The target is a fertility inhibition FinO-like protein from Cyanobacteriota, possibly a single domain of it. The site is an exposed β-strand with a neighboring hydrophobic patch and flanking loops.

Target sequence: MPTPGKLELTIKINEFPANVQTVENGWKQFDIDIGEQIVSVTLKPKVFKKLEQAQENYPMWVAAIAGQMGEKTEKGFVLKEPNVQTFEKKPKEPKEGAAPITSAAS

Starting 94-residue minibinder: GRYRFRADFADKNGNVIRTITFPAEAGPSPYSPNLRRFRLFLPIPKGIELTVTMDLDKYITLRELMREIARYLEEIFGKNITIYLYLEYSDDDQ

A model of the two together, with the target as the first chain:
Amino acid sequence: MPTPGKLELTIKINEFPANVQTVENGWKQFDIDIGEQIVSVTLKPKVFKKLEQAQENYPMWVAAIAGQMGEKTEKGFVLKEPNVQTFEKKPKEPKEGAAPITSAAS
Amino acid sequence: GRYRFRADFADKNGNVIRTITFPAEAGPSPYSPNLRRFRLFLPIPKGIELTVTMDLDKYITLRELMREIARYLEEIFGKNITIYLYLEYSDDDQ
């Protein structure tokens, strides 16, 4: 009994995409290599600006790019209806400054 | 539910060219009380994380789930790959 489901892909990146192309209406197109497949992403300018702002404002960031599996291409597939969320990635705070506890005190 | 799967990627000759181990989680679907949501957290090299989200029949059996996972992995990772999927861990009544 096959159960059809919605297939959603979320791709998290932590580097600004290489080789971004501006296409019709100012939309931005780039590729994400997920191993044996290349995912083609085309974003509206306002959505792409989220990536630009993360790159400009945070030394470390993550972008979650979510969409549906779209049309096949020669190198992989298109990400359908992509959306972007960005997050600042904070360094883990060091656990310093605690006074040492010696075995002589116990 | 929590799961851990191992997937062997086999080429056309039956040779395993890649193996991944990944966690998966099951929970309620936001779309319907008749669906369960499964998320697969696939490791990708070079700092990329791929999450695959599926909303499937609430009463899907483990065997049916694994068949669907294997089918979707073949679709995502493309031509001439067969996925052999193994369950390594589950807390969801094996």

The structures are computed rather than measured, so every effect on binding is a prediction too.

At the start, the binder's fourth strand pairs with the target strand: Glu49, Thr51 and Thr53 make backbone hydrogen bonds to target Lys12, Thr10 and Glu8. Binder Leu50, Val52 and helix residues cover target Leu7, Leu9 and Met69, while binder Ile44 rests on target Ile34. Each mutant is compared with its parent, the best design so far.

## Ile44→Glu + Glu64→Ile

Ile44→Glu + Glu64→Ile is expected to be a much weaker binder, and it cannot be placed reliably on the target. Putting a carboxylate where binder Ile44 met target Ile34 is the likelier cause, since binder Glu64 had no steady contact, but the mutations are not separated.

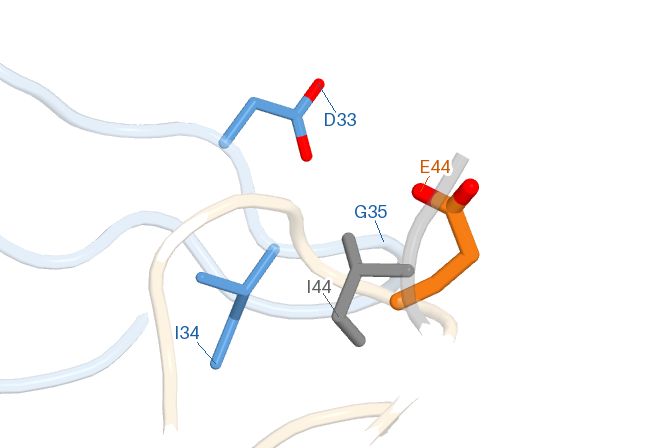
Ile44→Glu overlaid on the parent's pose near target Asp33, Ile34 and Gly35, with the old side chain gray, the new one orange and target residues blue. Throughout, dashed lines are the polar contacts of just the one model drawn; a bond that most other predictions lack is treated as absent in the text.

## Pro23→Ile

Pro23→Ile should bind about as well as the parent, which stays. Neither side chain engages the target from this spot on the binder's second strand.

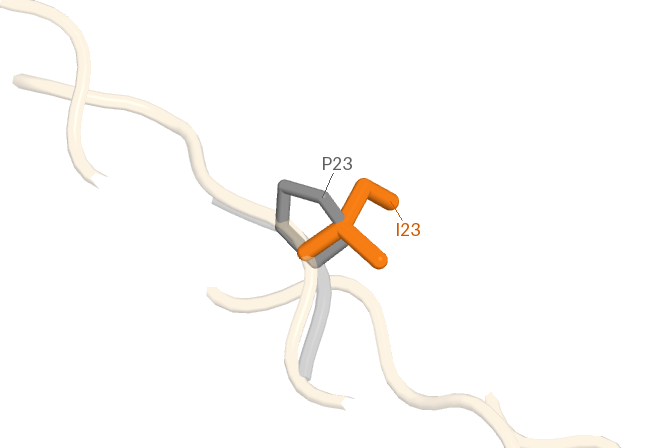
Pro23→Ile, with no target residue close enough to draw.

## Thr51→Phe + Asp57→Phe

With Thr51→Phe + Asp57→Phe, we expect a weaker binder. Phe51 keeps the backbone bond to target Thr10 and adds packing against Thr10 and Lys12, while position 57 only grazes the target's N-terminus before and after. The contacts don't explain the loss.

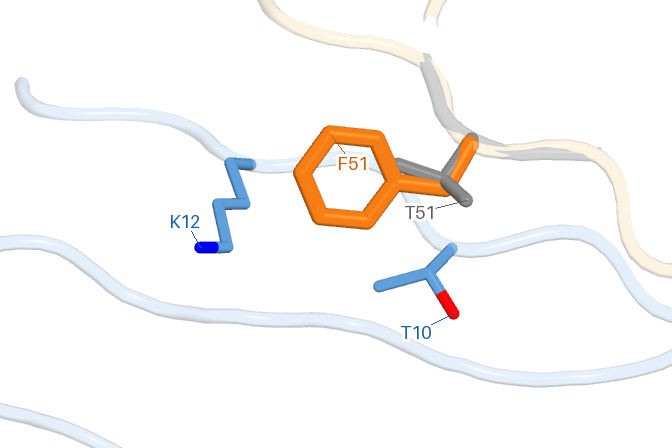
Thr51→Phe beside target Thr10 and Lys12.

## Phe77→Val

Phe77→Val is expected to be a weaker binder. This helix position loses its backbone hydrogen bond to target Gln37, and valine only brushes Glu36 and Gln37. A smaller, β-branched residue may seat the helix end less well.

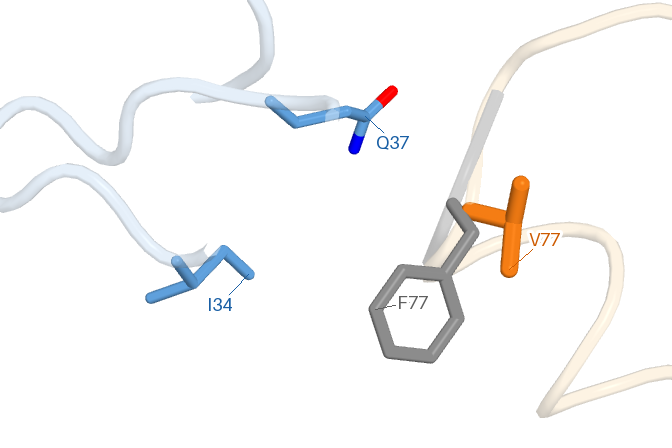
Binder Phe77→Val with target Ile34 and Gln37.

## Glu49→Ile + Phe77→Ile

A much weaker binder is expected from Glu49→Ile + Phe77→Ile. Position 49 keeps its backbone bond to target Lys12 but loses its packing there, along with a complementary charge. Ile77, like valine, gives up the bond to target Gln37. The backbones of binder Glu75 and Ile76 take Gln37 instead, and Glu75 loses its bond to target Lys72, suggesting a shifted helix. Either mutation could contribute.

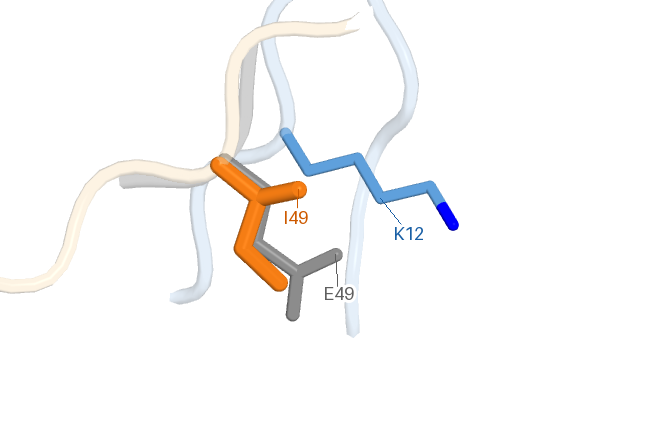
Glu49→Ile next to target Lys12.

## Tyr72→Asn

Tyr72→Asn is expected to be a stronger binder and becomes the parent. Asparagine still lies against target Leu7, as tyrosine did. Elsewhere, binder Glu75 gains a salt bridge to target Lys72, and binder Thr53 packs against target Glu8. Removing the bulky ring may let the helix settle more comfortably.

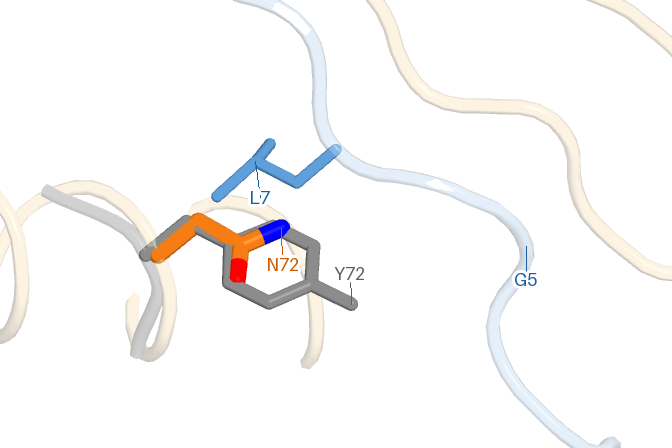
Binder Tyr72→Asn with target Gly5 and Leu7.

## Lys58→Ala

Lys58→Ala leaves predicted binding essentially unchanged and is not kept. Neither residue holds the target from this loop. A few contacts appear elsewhere, including binder Ile76 against target Phe77, without evident benefit.

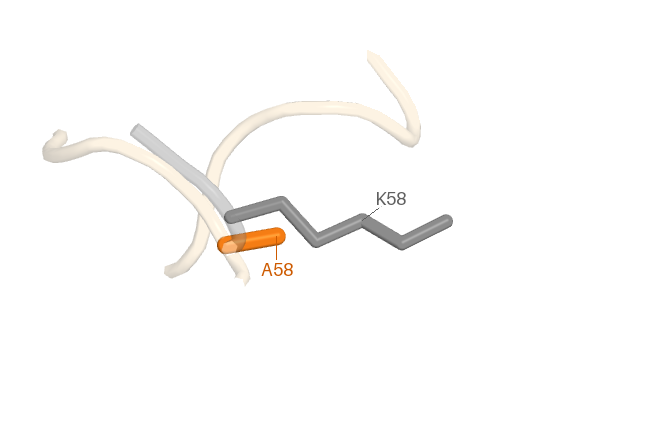
Lys58→Ala, with no target residue within drawing range.

## Gly47→Glu

We expect Gly47→Glu to be a weaker binder. A glancing contact with target Lys12 gives way to one with Asn14, which explains little. Perhaps the loop leading into the pairing strand needs glycine's backbone freedom.

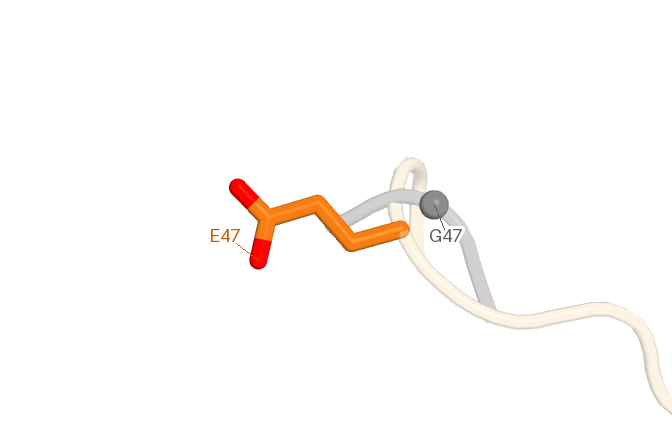
Gly47→Glu, with no target residue near enough to show.

## Tyr31→Asn

Tyr31→Asn is expected to be a comparable binder, so the parent stays. Target Glu8 loses its hydrogen bond from binder Tyr31, its salt bridge with Arg37 and its packing with Thr53, but it also escapes the like charge of binder Asp55. These changes may cancel, or each may be worth little.

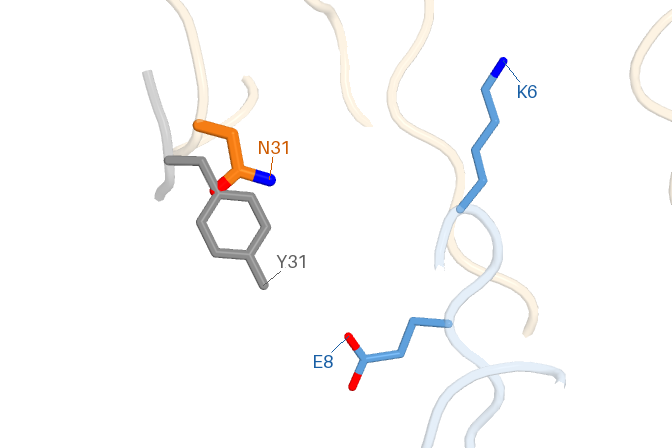
Tyr31→Asn near target Lys6 and Glu8.

## Asp55→Arg + Ile76→Ser

For Asp55→Arg + Ile76→Ser, the expectation is a far weaker binder, with no dependable bound position. Arginine should in principle relieve the repulsion between Asp55 and target Glu8. Suspicion therefore falls on losing Ile76, which lay against target Met69, although this pair alone cannot settle it.

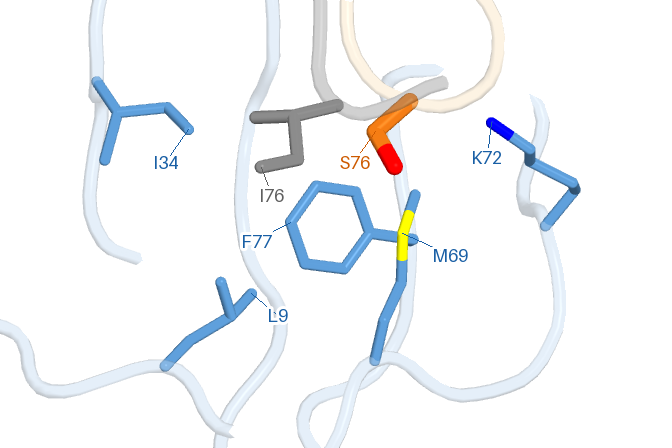
Ile76→Ser overlaid on the parent's pose among target Leu9, Ile34, Met69, Lys72 and Phe77.

## Ile76→Asn

Ile76→Asn is also expected to be a far weaker binder, and its placement is again uncertain. Here a single mutation suffices. Asparagine is not much smaller than isoleucine, so the likely problem is a polar group facing target Met69 and its hydrophobic neighbors, which would fit the serine mutant too.

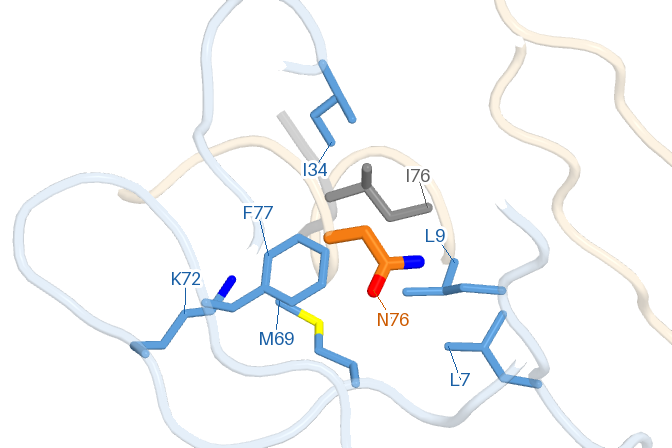
Ile76→Asn with target Leu7, Leu9, Ile34, Met69, Lys72 and Phe77.

## Val52→Trp + Glu64→Met

Val52→Trp + Glu64→Met is predicted to give a much weaker binder. Trp52 reaches target Leu7 as well as the Leu9 that valine touched, but binder Thr53 loses its packing against target Glu8. The indole may be too large beside the paired strands. Position 64 remains out of contact, though an effect on the binder's own helix cannot be excluded.

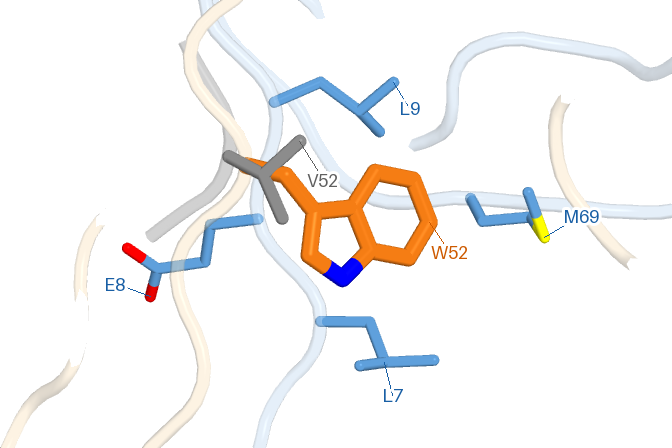
Val52→Trp with target Leu7, Glu8, Leu9 and Met69.

## Gly27→Ser + Ile44→Leu

From Gly27→Ser + Ile44→Leu we expect a stronger binder, and both mutations join Asn72 in the new parent. Leu44 keeps the contact with target Ile34. Binder Ile17 now meets target Glu36 and binder Ile76 meets target Phe77, while Thr53 loses its packing against target Glu8. Leucine's shape may improve the fit, but Ser27, though out of contact like the glycine, could help by steadying its strand.

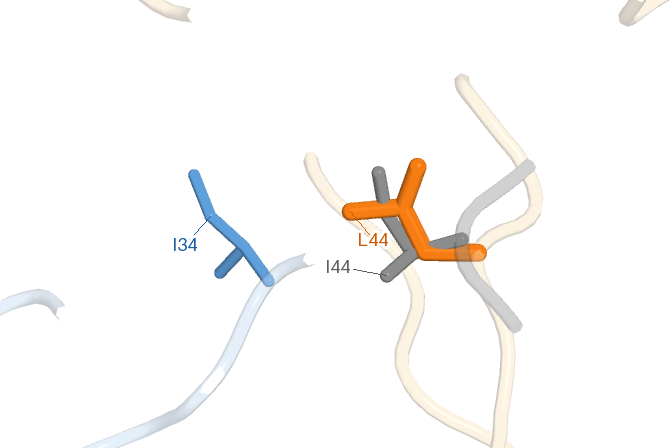
Ile44→Leu against target Ile34.

## Arg18→Ser

Arg18→Ser is expected to be neither stronger nor weaker, and is not carried forward. Arginine only skimmed the target loop from Ile34 to Glu36, and serine makes no lasting contact. Binder Ile17 leaves target Glu36, perhaps offset by gains such as binder Ile76 against target Met69.

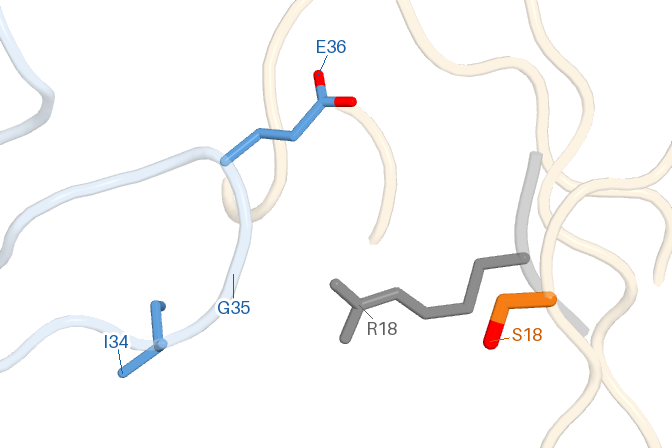
Arg18→Ser beside target Ile34, Gly35 and Glu36.

## Leu44→Tyr

Leu44→Tyr is expected to be a much weaker binder. Tyrosine still touches target Ile34 and even hydrogen-bonds to its backbone, but binder Phe77 loses Ile34 and binder Ile17 loses target Glu36. The larger ring probably disrupts how its neighbors meet this loop, costing more than one hydrogen bond repays.

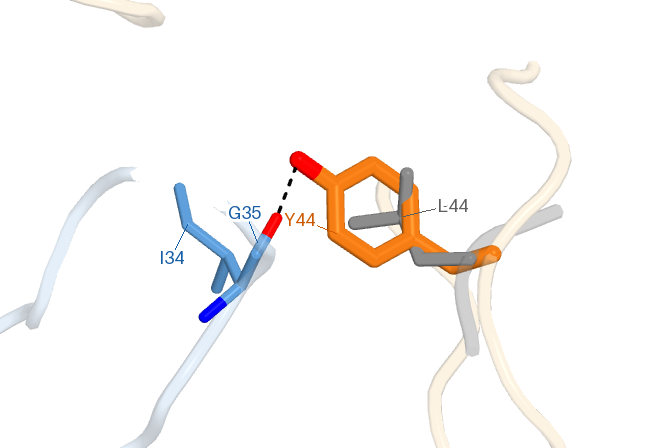
Leu44→Tyr with target Ile34 and Gly35.

## Thr53→Arg

With Thr53→Arg, expected binding stays about the same, and the parent is retained. Arginine preserves the backbone bond to target Glu8 and adds packing and a salt bridge. The cost of desolvating and ordering a long charged side chain may cancel that gain.

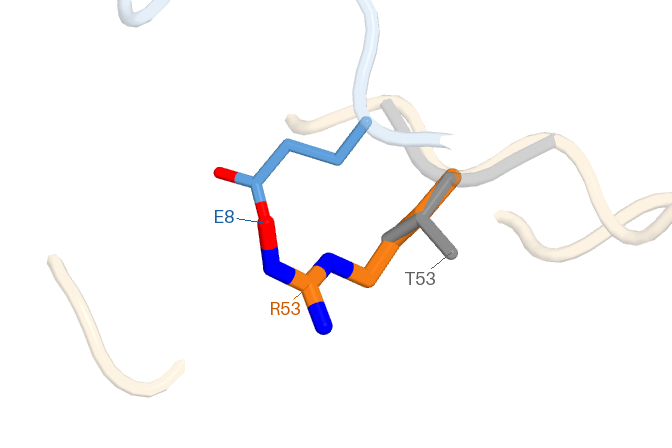
Thr53→Arg beside target Glu8.

## What the target wants

The best design carries Gly27→Ser + Ile44→Leu + Tyr72→Asn. It is expected to be a much stronger binder than the start, and its interface is modeled with confidence.

Final sequence: GRYRFRADFADKNGNVIRTITFPAEASPSPYSPNLRRFRLFLPLPKGIELTVTMDLDKYITLRELMREIARNLEEIFGKNITIYLYLEYSDDDQ

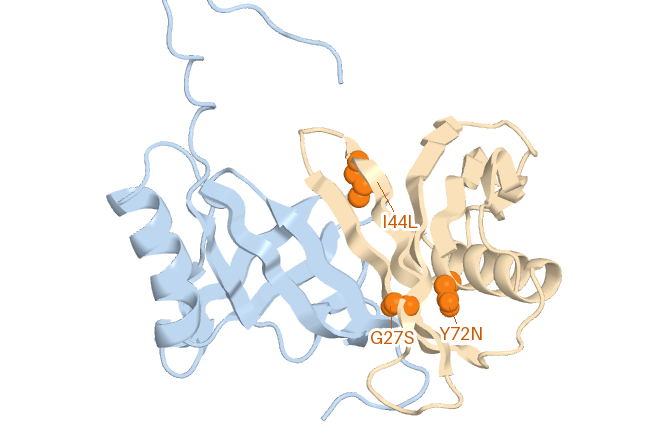
The final complex, with the target pale blue, the binder pale orange and side chains that differ from the start as orange spheres.

The predictions favor a strand that pairs through binder positions 49, 51 and 53 with target Lys12, Thr10 and Glu8, backed by moderately sized aliphatic side chains. Binder Leu50 and Val52 cover target Leu9, Leu44 meets target Ile34, and Ile76 sits against target Leu7, Leu9 and Phe77. Along the binder's helix, they prefer asparagine to tyrosine at 72 and phenylalanine to valine at 77, with Glu75 pairing with target Lys72. In the loop at 47, glycine is preferred to glutamate.

They argue most clearly against a polar residue at binder position 76 and tyrosine at 44. Glutamate at 44, isoleucine at 49 or 77, phenylalanine at 51 or 57, tryptophan at 52 and hydrophobic replacements at 64 are suspect only from double mutants. Adding or removing side-chain contacts around target Glu8 changes little, so the predictions favor a well-fitted hydrophobic patch over extra polar contacts.